Q: The target is glutathione S-transferase from Alphaproteobacteria: MSYHLFNRPGSGGFVVEAALTLAEADFELTELDSKAGTPLPESFRETNPWGQLPTLILPDGSTMTESSAMLIHLAACFPEKNLGPAPGTSEHAAFLRWIVFASVNLYESVVRRGYPFRFTDDEDGYKAIRTAAIRRMGEALLVIEDNIKGPFLLGDTMSLADIYIAMFFIWHRGEIEAPRLFALTQAIRSHPIVGPIWRRHFGER

The starting minibinder is: MSLTDEIFDLYYELADRAYRENREAMGDILNSAVERGLDKYLEGYTEEDLEAFAEKFGLTDDEADLIREYLNR

Predicted starting complex, target first:
């Protein structure tokens, strides 16, 4: 009947929550809100073998993971809601490219920053992995910066790709000179539908 | 270096030194703090919460005091 989104406050399900809200979809939201400084419940891993958030249950009861895939899917499910460009256009090719680019180069950097032990058995290597991850995340954001086509990534019209890259922009802790990405992020924060969701997750950031 | 930066550096160090069973938990904590921002992440955080965190992850008194300084600013 409806979607069911599992997320943690401030985590990657933010963009999926924004997408579902923009689509005017019926959905439930469950946030696994551990007190600051405490772990997520171990029982969560029994219902999600990858232990990843966000997780989206589709109306047919099937389970979807990977926020990039969720965005592509939802844009296709609600073509009248203008969540992304129409399939078969060059703009749609760019839409897909930037969502996948963000997943592979930004989200994977976030994972390496927090969980370097998944990427080496050498405990002396953790800092090197984290440092490289932060640097590469900044480099990927600068690639995006250089390719912004208008006020938004693909031109004059906002898409889910803009919301996704804005999220990664504020998750990045390094200093980069990305004025166009900054302006784009301010537009996302000011959006009448996305803005309240942004403030609930990220406060005044 | 700002106090916020010092606290994130502390979180990075705690993640690196955590025992095997605590590594995933500290990774979750670090990323959640970065994702939400420290103000939003520590919203409603009490001295009792800090004491529990410090015990679980083995903070020194100086390390706990760094977070306490942030809470009191």
């Amino acid at each position: 009947m409806s979607y069911h989104l599992f997320n943690r406050p401030g985590s990657g399900g933010f963009v999926v929550e924004a997408a579902l809200t923009l689509a005017e979809a019926d959905f439930e939201l469950t946030e696994l809100d551990s007190k600051a400084g405490t772990p997520l419940p171990e029982s969560f891993r029994e219902t999600n073998p990858w232990g990843q958030l966000p997780t989206l249950i589709l109306p047919d009861g099937s389970t979807m993971t990977e926020s990039s895939a969720m965005l592509i899917h939802l844009a296709a499910c609600f073509p009248e809601k203008n969540l992304g460009p129409a399939p078969g256009t060059s703009e749609h090719a760019a839409f897909l490219r930037w969502i996948v680019f963000a997943s592979v180069n930004l989200y994977e950097s976030v994972v390496r920053r927090g969980y370097p032990f998944r990427f080496t058995d050498d405990e002396d290597g953790y800092k090197a992995i984290r440092t490289a991850a932060i640097r590469r995340m900044g480099e990927a954001l600068l690639v995006i910066e250089d390719n912004i086509k208008g006020p938004f990534l693909l031109g004059d019209t906002m898409s889910l790709a803009d919301i996704y890259i804005a999220m990664f922009f504020i998750w990045h802790r390094g200093e980069i000179e990305a004025p166009r990405l900054f302006a784009l992020t301010q537009a996302i924060r000011s959006h009448p539908i996305v803005g309240p969701i942004w403030r609930r997750h990220f406060g005044e950031r | 270096m700002s106090l916020t930066d010092e606290i994130f550096d502390l979180y990075y160090e705690l993640a690196d030194r955590a025992y095997r069973e605590n590594r995933e938990a500290m990774g979750d904590i670090l990323n959640s703090a970065v994702e939400r921002g420290l103000d939003k992440y520590l919203e409603g955080y009490t001295e009792e919460d800090l004491e529990a965190f410090a015990e679980k992850f083995g903070l020194t008194d100086d390390e706990a005091d760094l977070i306490r300084e942030y809470l009191n600013r």

A: All structures and binding effects here are model predictions, with nothing measured in an assay.

Q: Could R36A cost the binder some of its grip on the target?

A: No, the predicted grip stays about the same, so the starting sequence remains the working design. Arg36, in the binder's second helix, rests against the target's loop residues Pro9 and Gly10. Alanine only grazes that area, suggesting that the long side chain is dispensable.

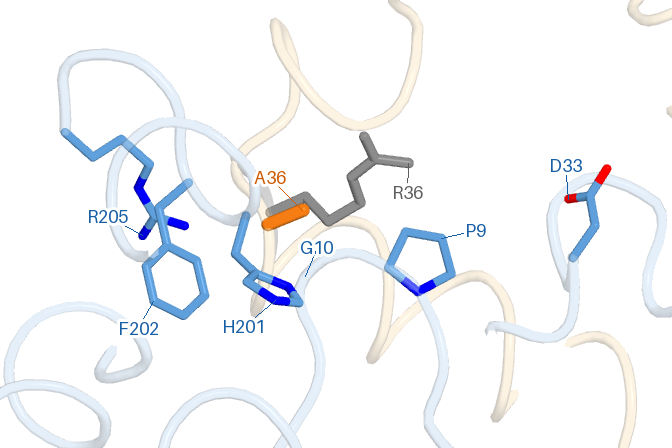
R36A near the target's Pro9 and Gly10, with the old side chain gray, the new one orange and target residues blue. The close-ups each come from a single predicted structure, whose polar contacts are dashed; the text counts only contacts that most of the models share.

Q: Could E35M with R36H weaken the interaction?

A: Yes, it likely weakens it greatly. The binder's Glu35 forms a salt bridge with the target's Arg8 and lies against its Trp171. Methionine cannot keep that charge pairing, but the candidate has no reliable placement, and the histidine next door may share the blame.

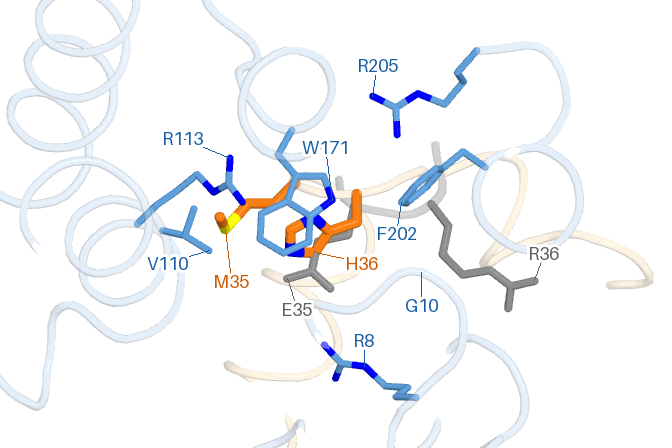
E35M and R36H overlaid on the working design's pose, near the target's Arg8, Gly10 and Trp171.

Q: Is D16F with R23Q affinity-enhancing, affinity-reducing or neutral?

A: Strongly affinity-reducing, by prediction. Asp16, in the binder's first helix, pairs with the target's Arg130, while the binder's Arg23 engages the target's Phe117, Glu123 and Tyr126. Both charges disappear and no convincing complex emerges, so the two effects cannot be separated.

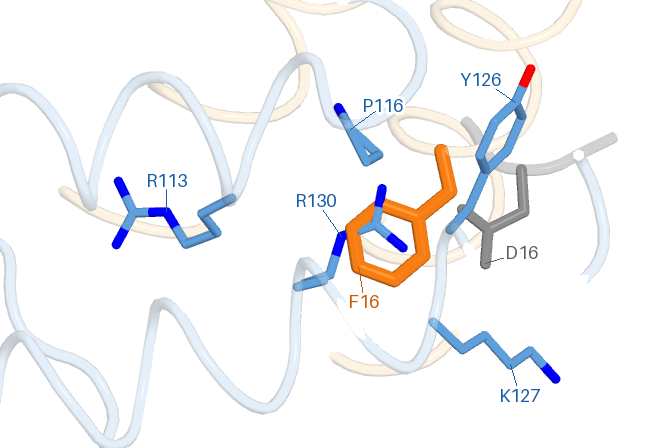
D16F overlaid on the working design's pose, near the target's Tyr126, Lys127 and Arg130.

Q: Does N31F reduce how well the binder holds on?

A: Yes, the predicted hold drops sharply, leaving no dependable pose. Asn31, in the binder's second helix, hydrogen-bonds to the target's Arg113 and Val110 backbone. A phenyl ring cannot make those bonds and may be too bulky.

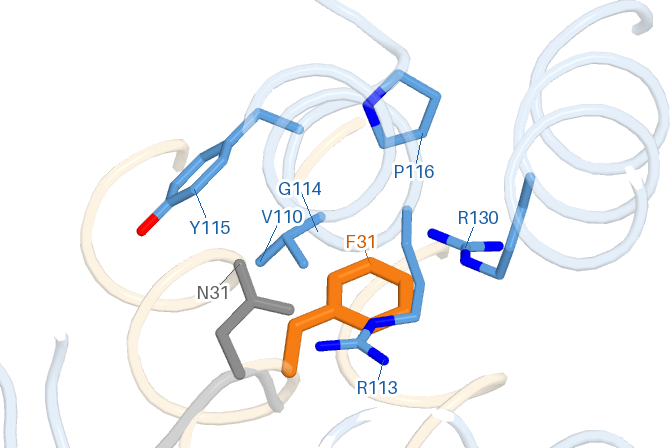
N31F overlaid on the working design's pose, near the target's Val110 and Arg113.

Q: Could Y12D with V34I loosen the grip?

A: Yes, the modelled grip loosens greatly, and the placement becomes uncertain. The binder's Tyr12 lies against the target's Arg113 and Arg130 and hydrogen-bonds to its Arg173. The binder's Val34 nestles among the target's Arg113, Trp171 and Arg173. Losing the ring or enlarging the valine could disturb this shared patch.

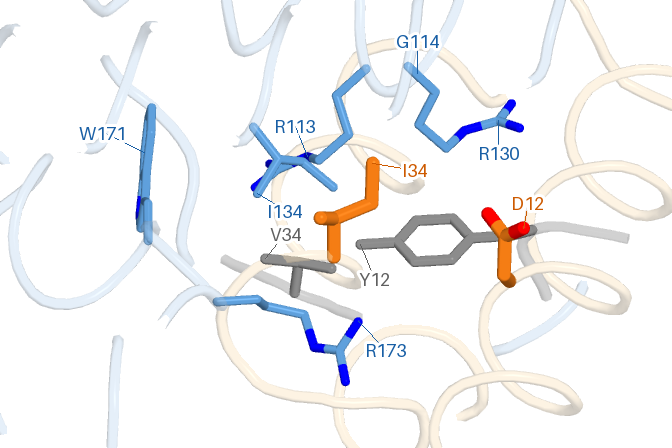
Y12D and V34I overlaid on the working design's pose, near the target's Arg113, Arg130, Trp171 and Arg173.

Q: Could E35I weaken the interaction?

A: Yes, a large weakening is predicted, with no trustworthy pose. This candidate isolates the binder's position 35. A branched, nonpolar side chain probably suits a site bordered by the target's arginines poorly, despite its nearby Trp171.

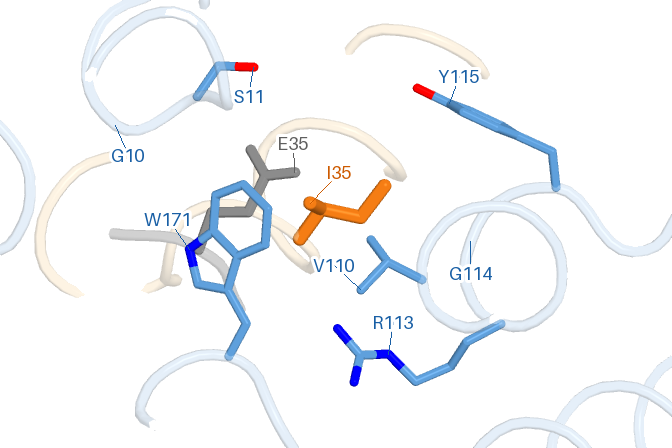
E35I near the target's Val110, Arg113 and Trp171.

Q: How would you classify E24F with E35D?

A: As strongly affinity-reducing in the model, which finds no settled pose. Phenylalanine removes the salt bridge between the binder's Glu24 and the target's Arg118. Aspartate keeps the charge at binder position 35 but shortens its reach. Either could be responsible.

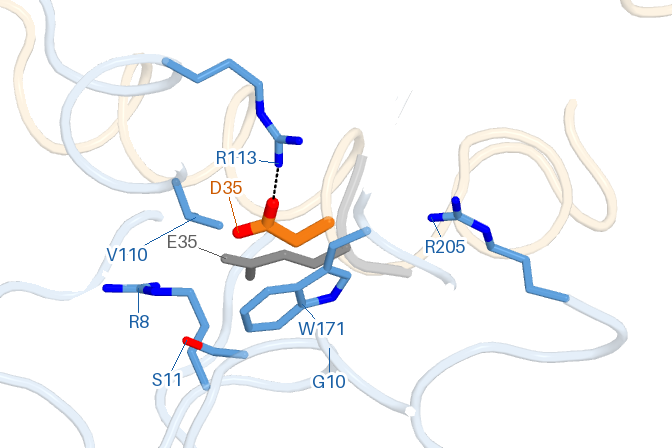
E35D near the target's Arg8, Arg113 and Trp171.

Q: Does Y12R reduce the binder's hold?

A: Yes, the predicted hold falls steeply, and the binder is not reliably placed. The replacement puts a positive charge where tyrosine meets the target's Arg113, Arg130 and Arg173, so repulsion is a plausible cause.

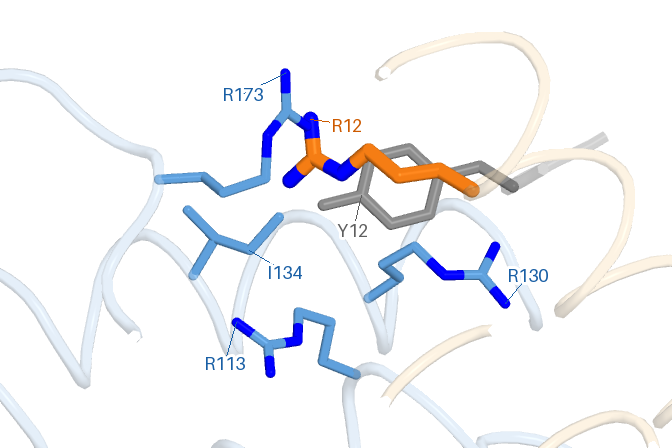
Y12R overlaid on the working design's pose, near the target's Arg113, Arg130 and Arg173.

Q: Could Y19G with Y45F cost some grip?

A: No, the predicted grip tightens, and this candidate becomes the working design. Both sit in binder loops: position 19 has no lasting target contact before or after, and Phe45 touches the target's Ala36 as tyrosine did. Elsewhere, the binder's Glu24 gains contact with the target's Tyr115 and its Arg36 bonds to the target's His201 backbone, while its Arg23 loses the salt bridge to the target's Glu123. The gain may be indirect, and neither replacement can be credited alone.

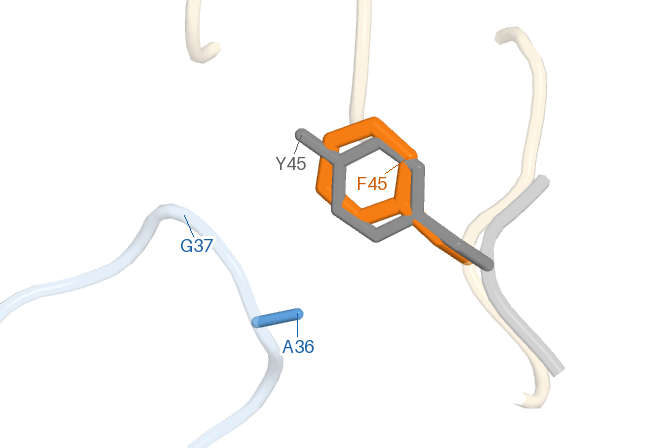
Y45F beside the target's Ala36 and Gly37.

Q: Could Y12D with R36Q weaken the interaction?

A: Unlikely; it should stay similar, so neither is kept. The binder's Asp12 gives up tyrosine's contact with the target's Ile134 but forms salt bridges with its Arg130 and Arg173. The binder's Gln36 bonds to the target's Pro9 backbone instead of His201. The new salt bridges may offset losses elsewhere, including contacts from the binder's Asp5 and Phe8 to the target's Arg173.

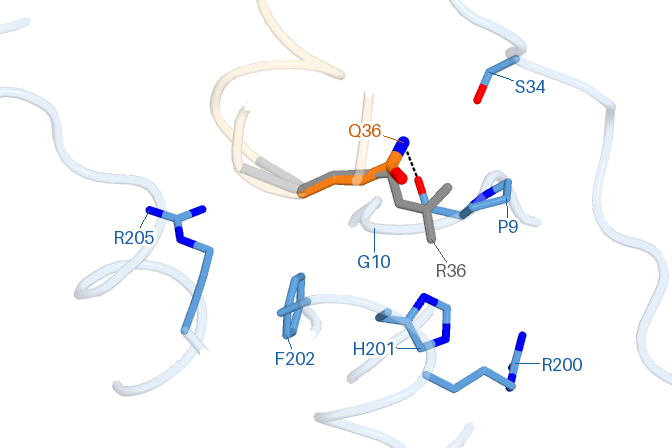
R36Q near the target's Pro9, Gly10 and His201.

Q: How would you classify R36Q alone?

A: Neutral, by prediction. The binder's glutamine again trades a hydrogen bond to the target's His201 backbone for one to its Pro9 backbone. A positive charge seems unnecessary here.

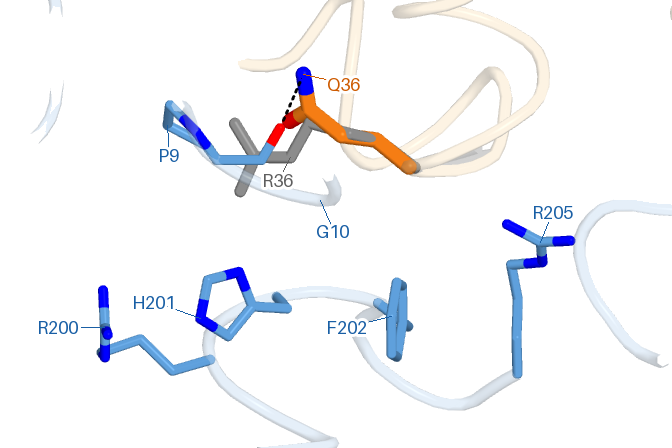
R36Q near the target's Pro9, His201 and Arg205.

Q: Does R36D reduce the hold?

A: Yes, the computed hold is greatly reduced. The binder's aspartate only skims the target's Pro9 and Gly10 and loses the bond to its His201 backbone. Alanine also made little contact yet was tolerated in the starting design, so the negative charge may be the problem, perhaps beside the target's backbone carbonyls.

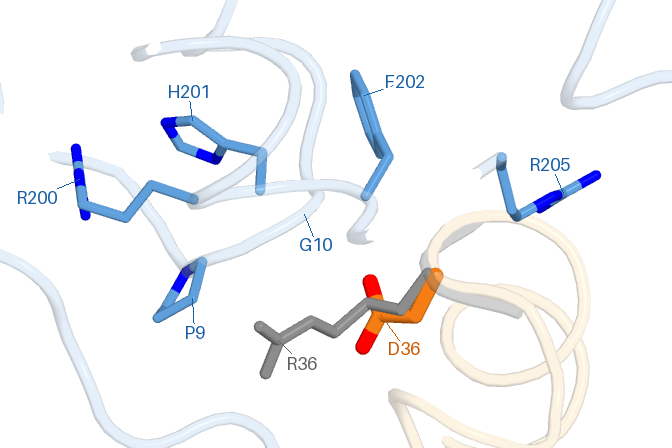
R36D near the target's Pro9, Gly10 and His201.

Q: Could D5E with D28S cost some grip?

A: No, the modelled grip is much as before, and the working design stands. At binder position 5, glutamate loses aspartate's salt bridge to the target's Arg173, while Ser28 preserves the hydrogen bond to the target's Tyr115. New contacts elsewhere, including the binder's Glu35 pairing with the target's Arg113, may compensate.

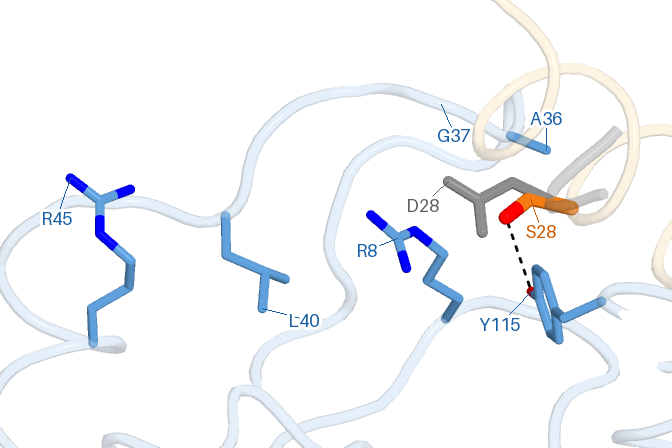
D28S near the target's Arg8 and Tyr115.

Q: Could D16Q weaken the interaction?

A: Unlikely; the prediction is about level. The binder's Gln16 gives up the salt bridge to the target's Arg130 and hydrogen-bonds to its Glu123 backbone instead. That charge pair appears replaceable by another polar contact.

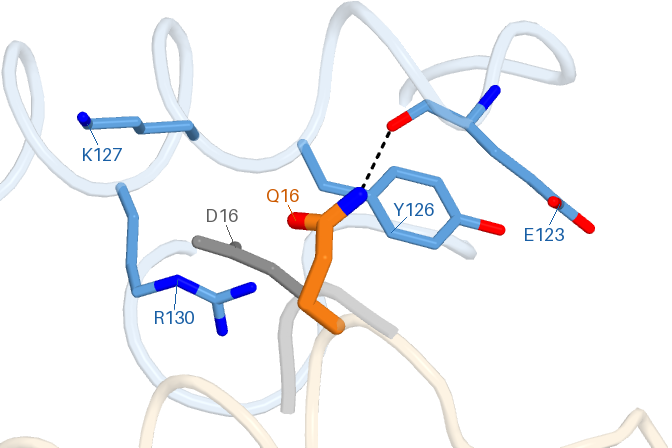
D16Q near the target's Glu123, Lys127 and Arg130.

Q: Which class does V34I fall into?

A: It is predicted to be neutral. The binder's isoleucine keeps valine's contacts with the target's Arg113, Trp171 and Arg173, so there seems to be room for an extra carbon. Y12D and V34I are thus each tolerated in candidates from this working design; the contacts do not explain their joint failure in the starting one.

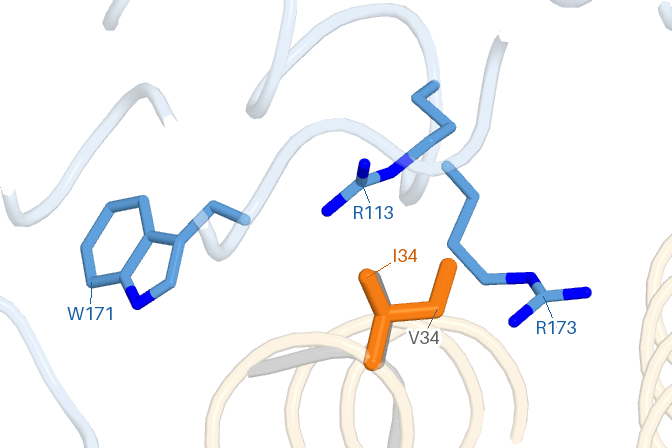
V34I among the target's Arg113, Trp171 and Arg173.

Q: Does R20L with R23Q reduce the hold?

A: No, the expected hold is essentially unaffected, and neither is carried forward. Position 20, in a binder loop, makes no persistent target contact either way. The binder's Gln23 still leans on the target's Phe117 but loses the hydrogen bond to its Tyr126, which therefore looks dispensable.

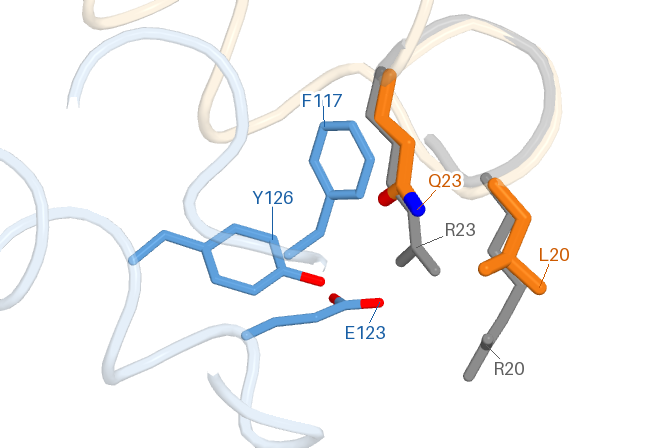
R20L and R23Q, with the target's Phe117, Glu123 and Tyr126.

Q: Could F8Q with E35Y loosen the grip?

A: Yes, the predicted grip loosens greatly. The binder's Gln8 hydrogen-bonds to the target's Arg173 where phenylalanine lay against it. The binder's Tyr35 spreads across the target's Gly10, Ser11, Val110 and Trp171, while its Asn31 loses the bond to that Val110 backbone. The ring may crowd the site, though F8Q could also contribute.

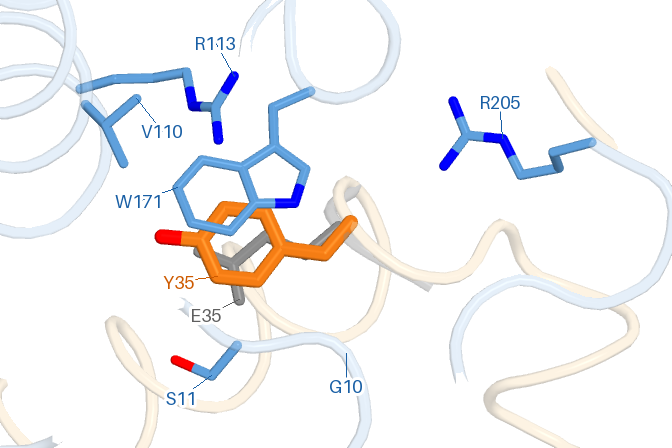
E35Y near the target's Gly10, Ser11, Val110 and Trp171.

Q: Could E35N weaken the interaction?

A: Unlikely; it should strengthen it, and this becomes the working design. The binder's Asn35 keeps the contact with the target's Trp171 and the backbone bond to its Arg205, and adds a hydrogen bond to its Arg113. The binder's Lys40 also settles against the target's His201 and Phe202, though its Tyr41 leaves the target's Ala36. A compact, neutral amide seems to fit this polar site well.

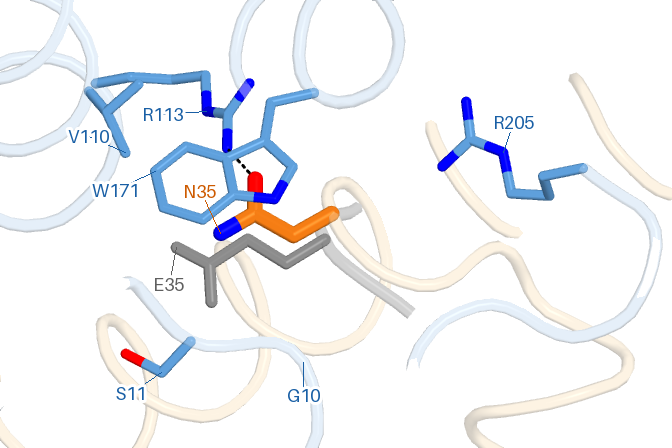
E35N near the target's Arg113, Trp171 and Arg205.

Q: Which design comes out best overall?

A: The one carrying Y19G, Y45F and E35N, predicted to bind far better than the start, with a confidently modelled interface: MSLTDEIFDLYYELADRAGRENREAMGDILNSAVNRGLDKYLEGFTEEDLEAFAEKFGLTDDEADLIREYLNR

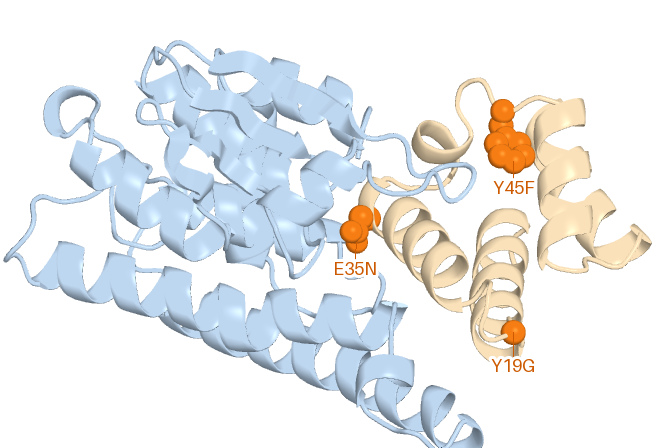
The final complex, with the target pale blue, the binder pale orange and side chains that differ from the start as orange spheres.

Q: What does this target want from a binder?

A: The predictions favor a polar second helix in the binder, with Asn31 and Asn35 hydrogen-bonding to the target's Arg113 and valine or isoleucine at 34 packed alongside. The binder's Glu24 stays paired with the target's Arg118, and its Asp28 bonds to the target's Tyr115, as serine also can. Along the first helix, the target's Arg130 and Arg173 accept aromatic or acidic partners, such as tyrosine or, in the improved background, aspartate at binder position 12.

Binder positions 16 and 23 tolerate glutamine, and 36 accepts arginine, glutamine or alanine. Gly19 and Phe45 in the binder are favored as a pair. The predictions argue against arginine at 12, phenylalanine at 31, aspartate at 36, and isoleucine or probably other bulky hydrophobic residues at 35.